# Helical minibinder variants against a tyrosine-type recombinase

The target is a tyrosine-type recombinase/integrase from Enterobacteriaceae.

Target sequence: EEAKRGISGGIDLMEVKREEKIARETQLNNTFKDIALEWHSSKLKKWSAGYASDILEAFNKDVFPYIGKKSIAEIKPLELLNVLRRIEGRGATEKAKKVRQRCGEVFRYAIVTGRAEYNPAPDLTSAMQGHESNH

Starting binder sequence: MTLEEEIREAEYNLRGIIMWLRFTAGNRAEMRRIGNEPMARLAEALLRYWRQVKREHAELLAELRQERRELAA

Predicted starting complex, target first:
């Protein structure tokens, strides 16, 4: 068994992955914030520190205050649209597109893991500023 | 990327890491308060991870600043 490649780096992330799996398997209240943080932790291997931080900063500023405590399975499309419209309302149209995309990833993660049945994010593209109709 | 740009990027990343250490510590406290032990344990593991990441970025920034000082001499 070889021990040599990647052991020290993998050990620290292994603890995060282990606790993430336990949280996913035993979590009963599945709020958007809880699922988003679980999803985020599952992606840390792929992301630079700055990229990971930017995603959480955007969620903490623009998303969690409004839908973070809601059950992810119960979030209606209009609730997510209002989050996105707040961002657009201050002129940050590109940020709003990124936030919609990231929220969509969180909802897809919830669906794949059995915590939701519907992803409201794809249906909102046509309602956002700067939308191209062929997307 | 220039040395000055690398220093600015490292400073930006380190600031972000420090902010999210504070965020994660607050989240751990909140999860413990409401009895969400699985999320509290995840937050604890994340704190250990982000502390390691912080150390690595602090070391990188120190190396970059030393290089700038040597070039200025």
């Amino acid at each position: 068994e070889e021990a040599k490649r990647g052991i020290s780096g993998g050990i620290d992330l292994m603890e995060v992955k282990r606790e993430e799996k336990i949280a996913r398997e035993t979590q009963l209240n599945n709020t958007f914030k809880d699922i988003a943080l679980e999803w985020h932790s599952s992606k840390l291997k792929k992301w630079s520190a700055g990229y990971a931080s930017d995603i959480l900063e955007a969620f903490n500023k623009d998303v969690f205050p409004y839908i973070g405590k809601k059950s992810i399975a119960e979030i209606k499309p209009l609730e997510l649209l209002n989050v996105l419209r707040r961002i657009e309302g201050r002129g940050a149209t590109e940020k709003a597109k990124k936030v919609r995309q990231r929220c969509g990833e969180v909802f897809r993660y919830a669906i794949v893991t059995g915590r939701a049945e519907y992803n409201p994010a794809p249906d909102l593209t046509s309602a956002m500023q700067g939308h191209e109709s062929n997307h | 990327m220039t040395l000055e740009e690398e220093i600015r990027e490292a400073e930006y990343n380190l600031r972000g890491i420090i902010m999210w250490l504070r965020f994660t510590a607050g989240n751990r406290a909140e999860m413990r308060r409401i009895g969400n032990e699985p999320m509290a344990r995840l937050a604890e593991a994340l704190l250990r991870y982000w502390r390691q990441v912080k150390r690595e970025h602090a070391e990188l920034l120190a190396e970059l600043r030393q290089e700038r000082r040597e070039l200025a001499a």

All structures and binding outcomes here are computed predictions, not measurements.

## Contacts along the two helices

The first candidate makes the replacement Y12N in the starting binder, which serves as the reference until a candidate surpasses it. Y12, on the binder's first helix, hydrogen-bonds to target D54. Y12N: a worse binder, by prediction. Asparagine holds no steady contact, probably because it is too short to reach the carboxylate, and binder Y49 also loses target V16.

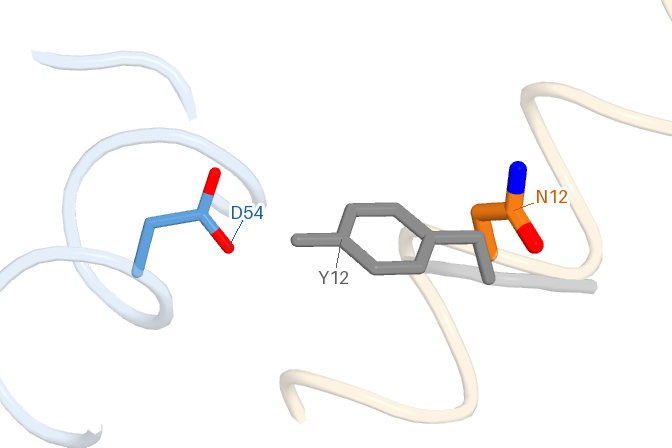
Y12N beside target D54, with the old side chain gray, the new one orange and the target residue blue. These views use one predicted model apiece and draw its polar contacts as dashes; some don't hold up in repeat predictions, and the text doesn't count them.

A45H alters a second-helix alanine that rests against target E15, V16 and E19. What it produces is weaker predicted binding. The variant cannot be placed on the target with confidence; plausibly, a space that suits a methyl group cannot take a ring.

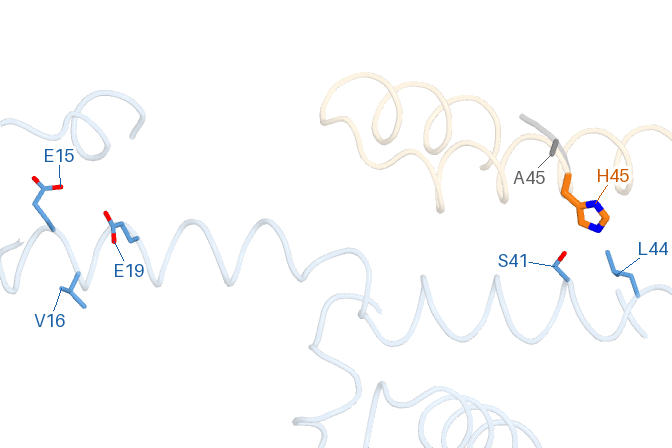
A45H among target E15, V16 and E19.

Y49L replaces a tyrosine lying against target L13, V16 and L44. This binder is expected to bind about as avidly as the reference, which stays in place. Leucine meets target I11, L13 and V16, suggesting that this nonpolar patch does not require an aromatic partner.

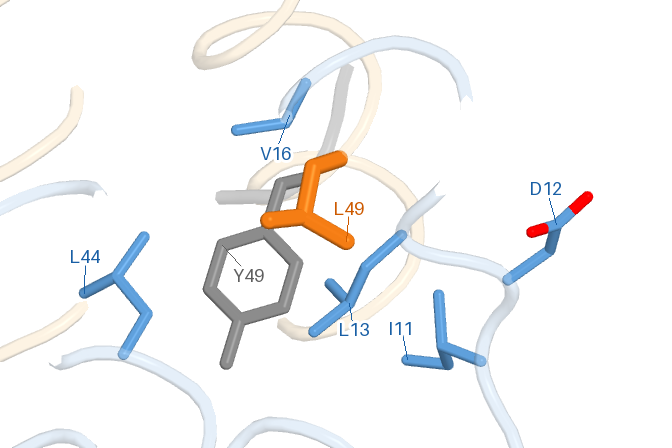
Y49L with target I11, L13, V16 and L44.

F23I changes a first-helix phenylalanine that only grazes target N60. The variant's predicted affinity increases greatly, and it becomes the reference. Isoleucine settles against target L56, E57 and N60. Its compact, branched shape seems to fit a surface that the flat ring leaves largely unused.

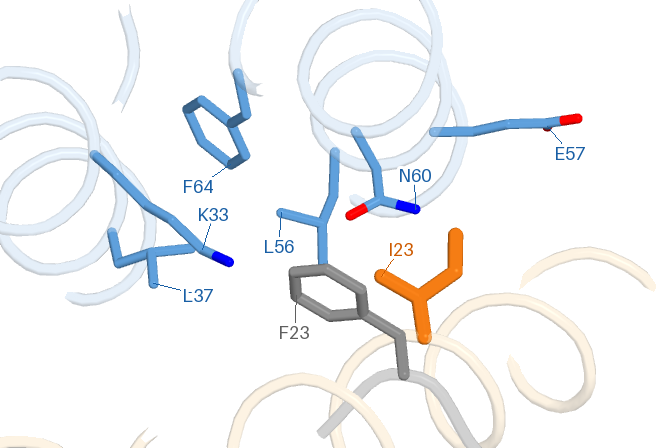
F23I facing target L56, E57 and N60.

## Beside the target's N-terminal loop

With F23I carried forward, E56D shortens a second-helix glutamate that skims target I7, S8 and G9. In the model, the binder appears to bind about as tightly, and the reference stands. Aspartate merely brushes target I11, so neither acid seems to contribute much.

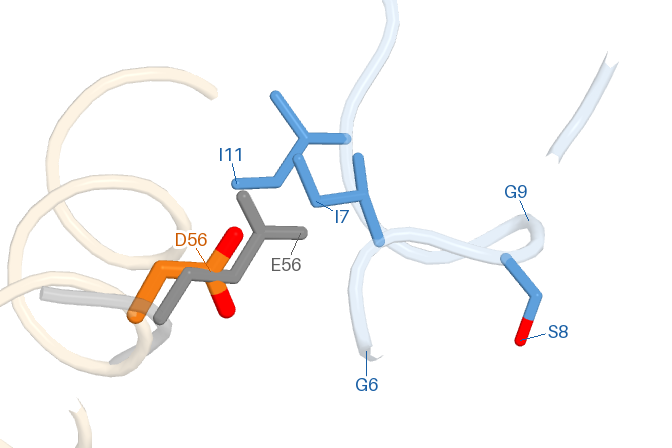
E56D near target I7, S8, G9 and I11.

H57F replaces the neighboring histidine, which has marginal contact with target A49. The prediction: essentially no change in binding. Phenylalanine lies against target I7, binder V53 and E56 gain target I11, and binder N13 hydrogen-bonds to the backbone of target A49. These additions bring no evident benefit, and the replacement is not kept.

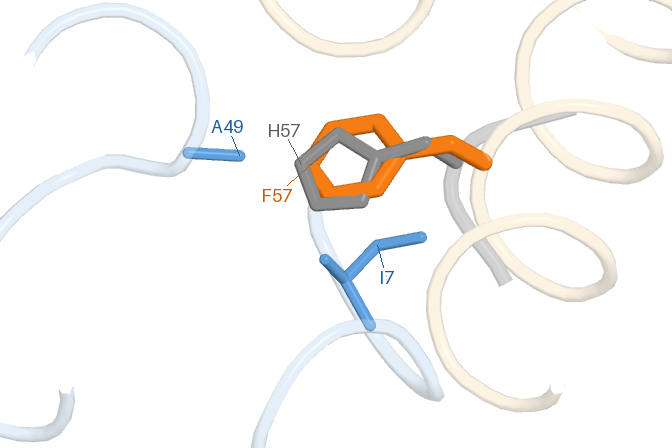
H57F with target I7 and A49.

## The target's charged helical surfaces

Y12Q exchanges the tyrosine that, in this reference, rests on target G50 and hydrogen-bonds to D54. What it produces, where the target is concerned, is weaker computed binding. Glutamine, like asparagine, finds no lasting contact. Both amides can form hydrogen bonds, but they probably lack the reach and packing surface of the phenol ring.

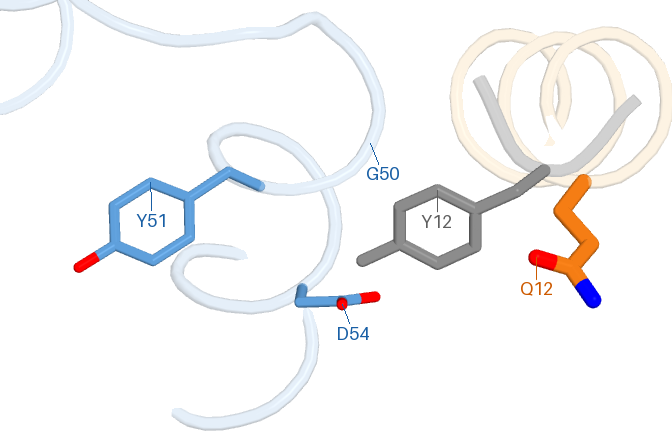
Y12Q beside target G50, Y51 and D54.

L42R replaces a second-helix leucine pressed against target E19 and E20. This binder is predicted to bind far less avidly than the reference, and no reliable bound arrangement emerges. Although two glutamates might seem to invite a positive charge, leucine probably uses their nonpolar stems, in a space ill suited to a long, charged side chain.

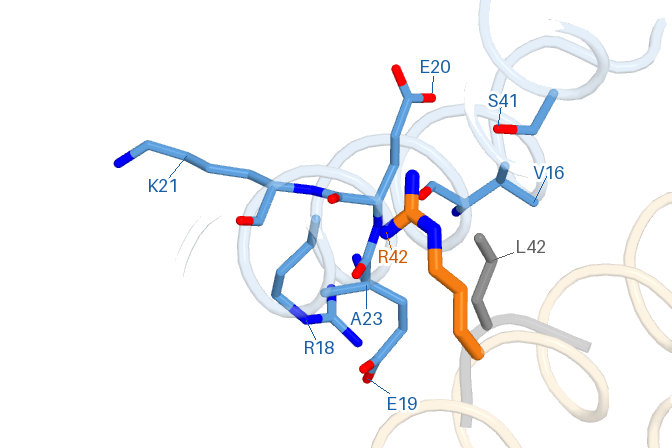
L42R, laid onto the reference's pose, near target V16, E19, E20 and A23.

E30W changes a first-helix glutamate that forms a salt bridge with target K33. The variant's modelled affinity decreases. Tryptophan contacts target K69 instead, and binder N27 gains target L37, but this packing apparently does not make up for the lost charge pair.

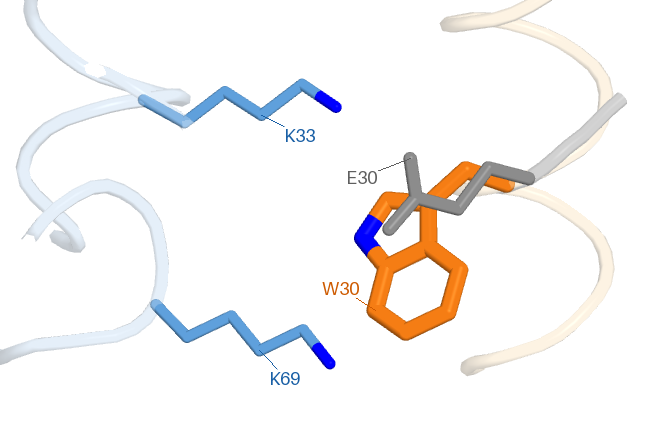
E30W with target K33 and K69.

L42A puts a methyl group in place of the leucine side chain against target E19 and E20. In the prediction, the binder appears to bind much less tightly, and its placement is again uncertain. Alanine probably leaves a gap. Together with the arginine result, this suggests that the site needs both leucine's bulk and its nonpolar character.

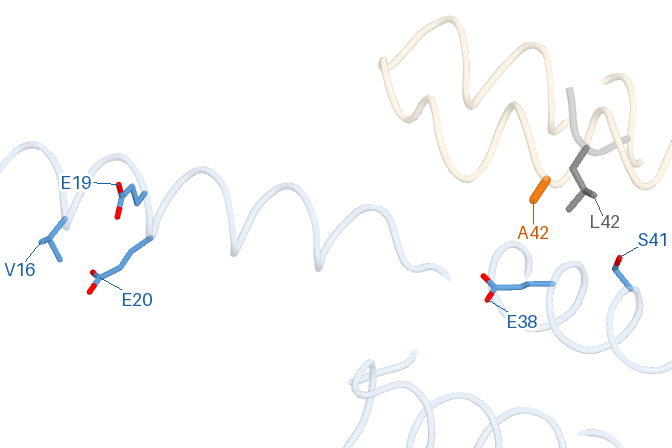
L42A among target V16, E19, E20 and S41.

M31Y replaces a first-helix methionine in glancing contact with target D34 and L37. M31Y: a better binder by prediction, joining F23I in the reference. Tyrosine hydrogen-bonds to target D34 and lies against L37, so its hydroxyl and ring seem to suit an acid and a nonpolar residue side by side. Elsewhere, binder W20 gains target L44, and binder V53 and E56 gain target I11. Binder E30 loses its bridge to target K33, and binder N36 its hydrogen bond to target D34.

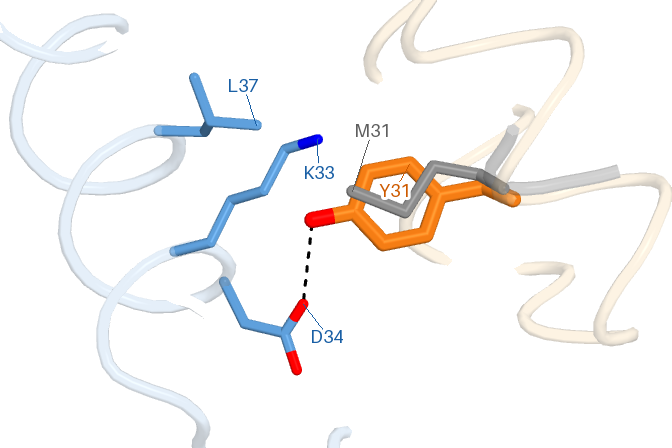
M31Y facing target K33, D34 and L37.

## The inner face and edge of the second helix

On the F23I+M31Y background, R48H replaces an arginine that forms a salt bridge with target E15. What it produces is practically unaltered predicted binding, and it is not adopted. Histidine only grazes target D12 and E15. The bridge may be worth little, as is common for ion pairs exposed to water.

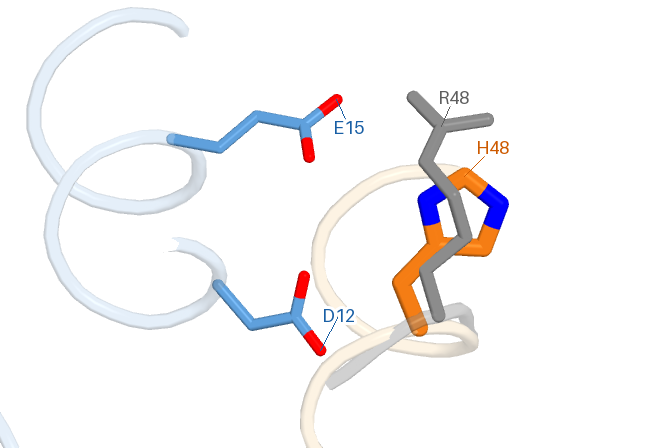
R48H near target D12 and E15.

M39A shortens a methionine lying across target D34 and L37. This binder is expected to bind less avidly than the reference. Alanine makes only faint contact with target Q27; binder W50 gains target A52, while binder L60 loses target R5. The likeliest cost is the packing that methionine's long side chain supplies.

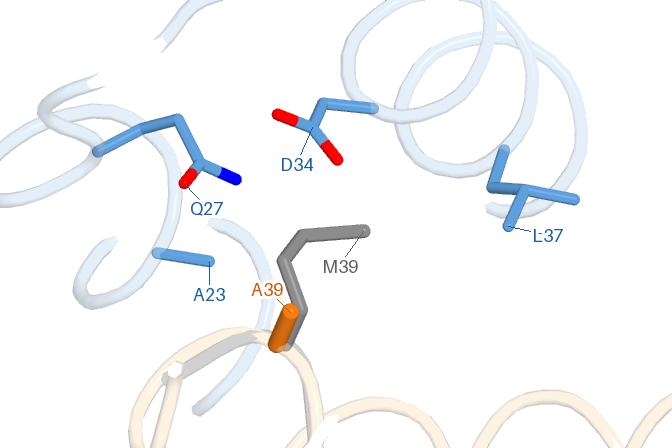
M39A with target Q27, D34 and L37.

R48K puts another basic residue in place of the arginine paired with target E15. The variant's computed affinity is roughly maintained, and the reference is unchanged. Lysine preserves the salt bridge, but since histidine does about as well without it, the position seems simply tolerant.

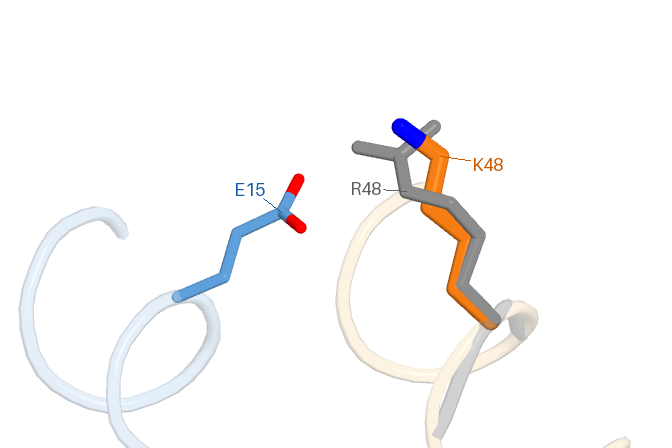
R48K beside target E15.

L46I swaps a leucine touching target V16 and S41 for its isomer. As modelled, the binder appears to bind less tightly. Isoleucine touches the same two residues, so the local contacts do not explain the result. Branching nearer the backbone may shift the helix, as binder Y49 loses target V16, and binder E6 and L64 both lose target R5.

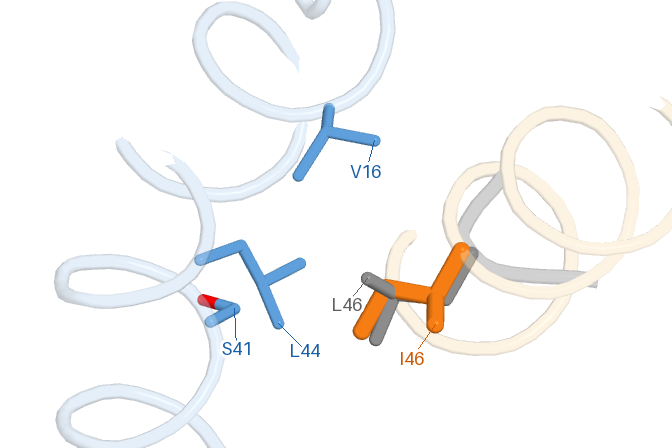
L46I against target V16, S41 and L44.

## Along the first helix

E9I changes a glutamate with no steady target contact. The prediction: no appreciable change in binding, so the reference stands. Isoleucine finds no partner either, and although some contacts shift elsewhere, the position seems to lie outside the working interface.

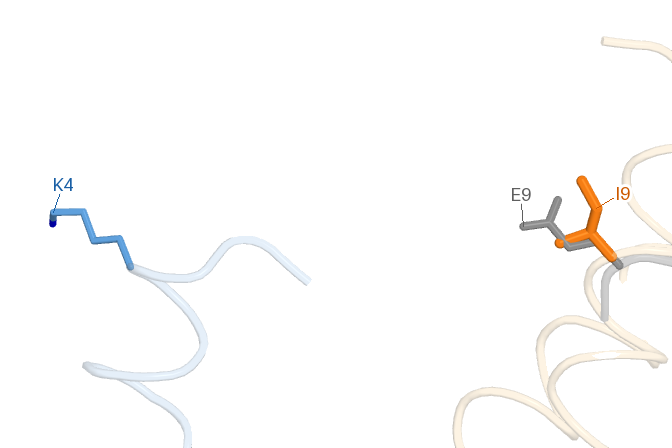
E9I with target K4.

W20M replaces a tryptophan spread over target H40, L44, A52, S53 and L56. What it produces is tighter predicted binding, and it is carried into the reference. Methionine keeps target H40, S53 and L56, while binder M19 gains target E57 and binder Y49 gains target L44. A slimmer, flexible side chain may let the surrounding surfaces sit closer together.

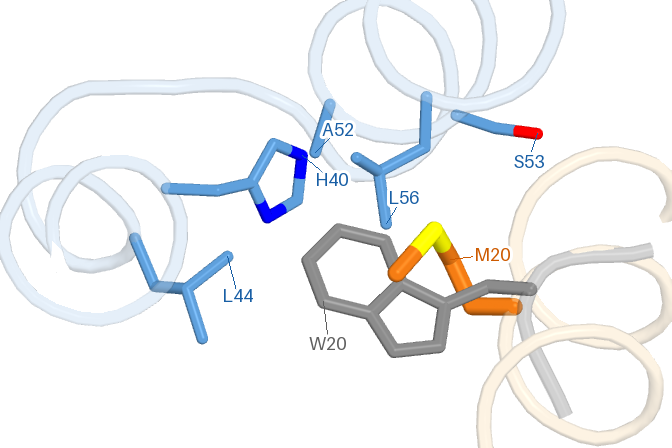
W20M among target H40, L44, A52, S53 and L56.

N27W replaces an asparagine that hydrogen-bonds to target K33 and rests on L37. This binder is predicted to bind less avidly than the reference. Tryptophan covers target K33, L37, L56 and F64, but the hydrogen bond disappears and binder L64 loses target R5. The missing polar link, or crowding by the large ring, may outweigh the wider contact.

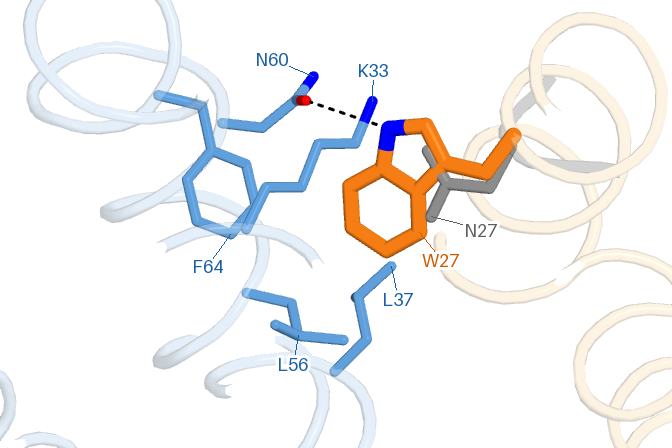
N27W with target K33, L37, L56 and F64.

## The nonpolar patch around target L13

Y49W enlarges the aromatic residue that now touches target I11, L13, V16 and L44. The variant's predicted affinity is about maintained, and the replacement is not kept. Tryptophan retains those partners and adds target S8, while binder E56 loses its hydrogen bond to that serine's backbone. As with leucine, a sizable hydrophobic surface seems sufficient here.

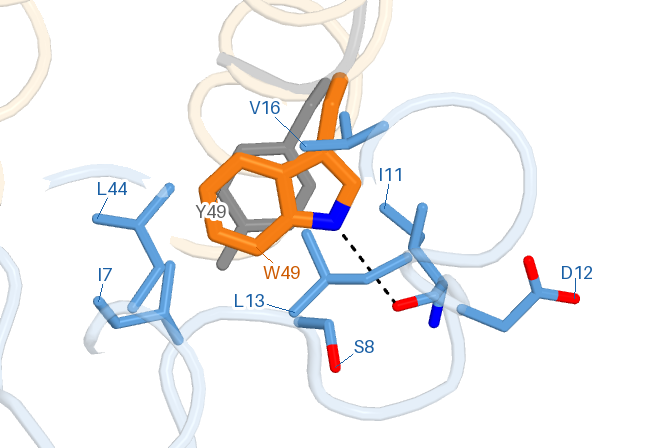
Y49W among target S8, I11, L13, V16 and L44.

## The interface as a whole

The best design of the series is W20M+F23I+M31Y. It is predicted to bind far better than the starting binder, and its interface is modelled with confidence.

Final binder sequence: MTLEEEIREAEYNLRGIIMMLRITAGNRAEYRRIGNEPMARLAEALLRYWRQVKREHAELLAELRQERRELAA

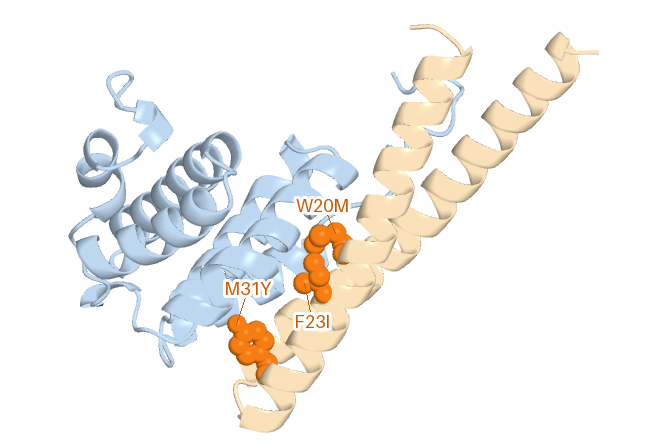
The final complex, with the target pale blue, the binder pale orange and the side chains changed by W20M+F23I+M31Y as orange spheres.

On the binder's first helix, the predictions favor medium-sized nonpolar side chains over large rings near target L56: methionine at position 20 and, above all, isoleucine at 23. They favor tyrosines at 12 and 31, which combine packing with hydrogen bonds to target D54 and D34, and a small hydrogen-bonding residue at 27 facing target K33.

On the second helix, they favor a closely fitted nonpolar face: methionine at 39, leucine at 42, alanine at 45 and leucine at 46, with 42 the most sensitive. Binder position 49 accepts leucine, tyrosine or tryptophan, while 9, 48, 56 and 57 tolerate the replacements tried.

The changes to avoid, by prediction, are amides at binder position 12, tryptophan at 27 or 30, alanine at 39 or 42, arginine at 42, histidine at 45 and isoleucine at 46. Overall, the predictions favor side chains that match the local shape and polarity over those that merely touch more of the target.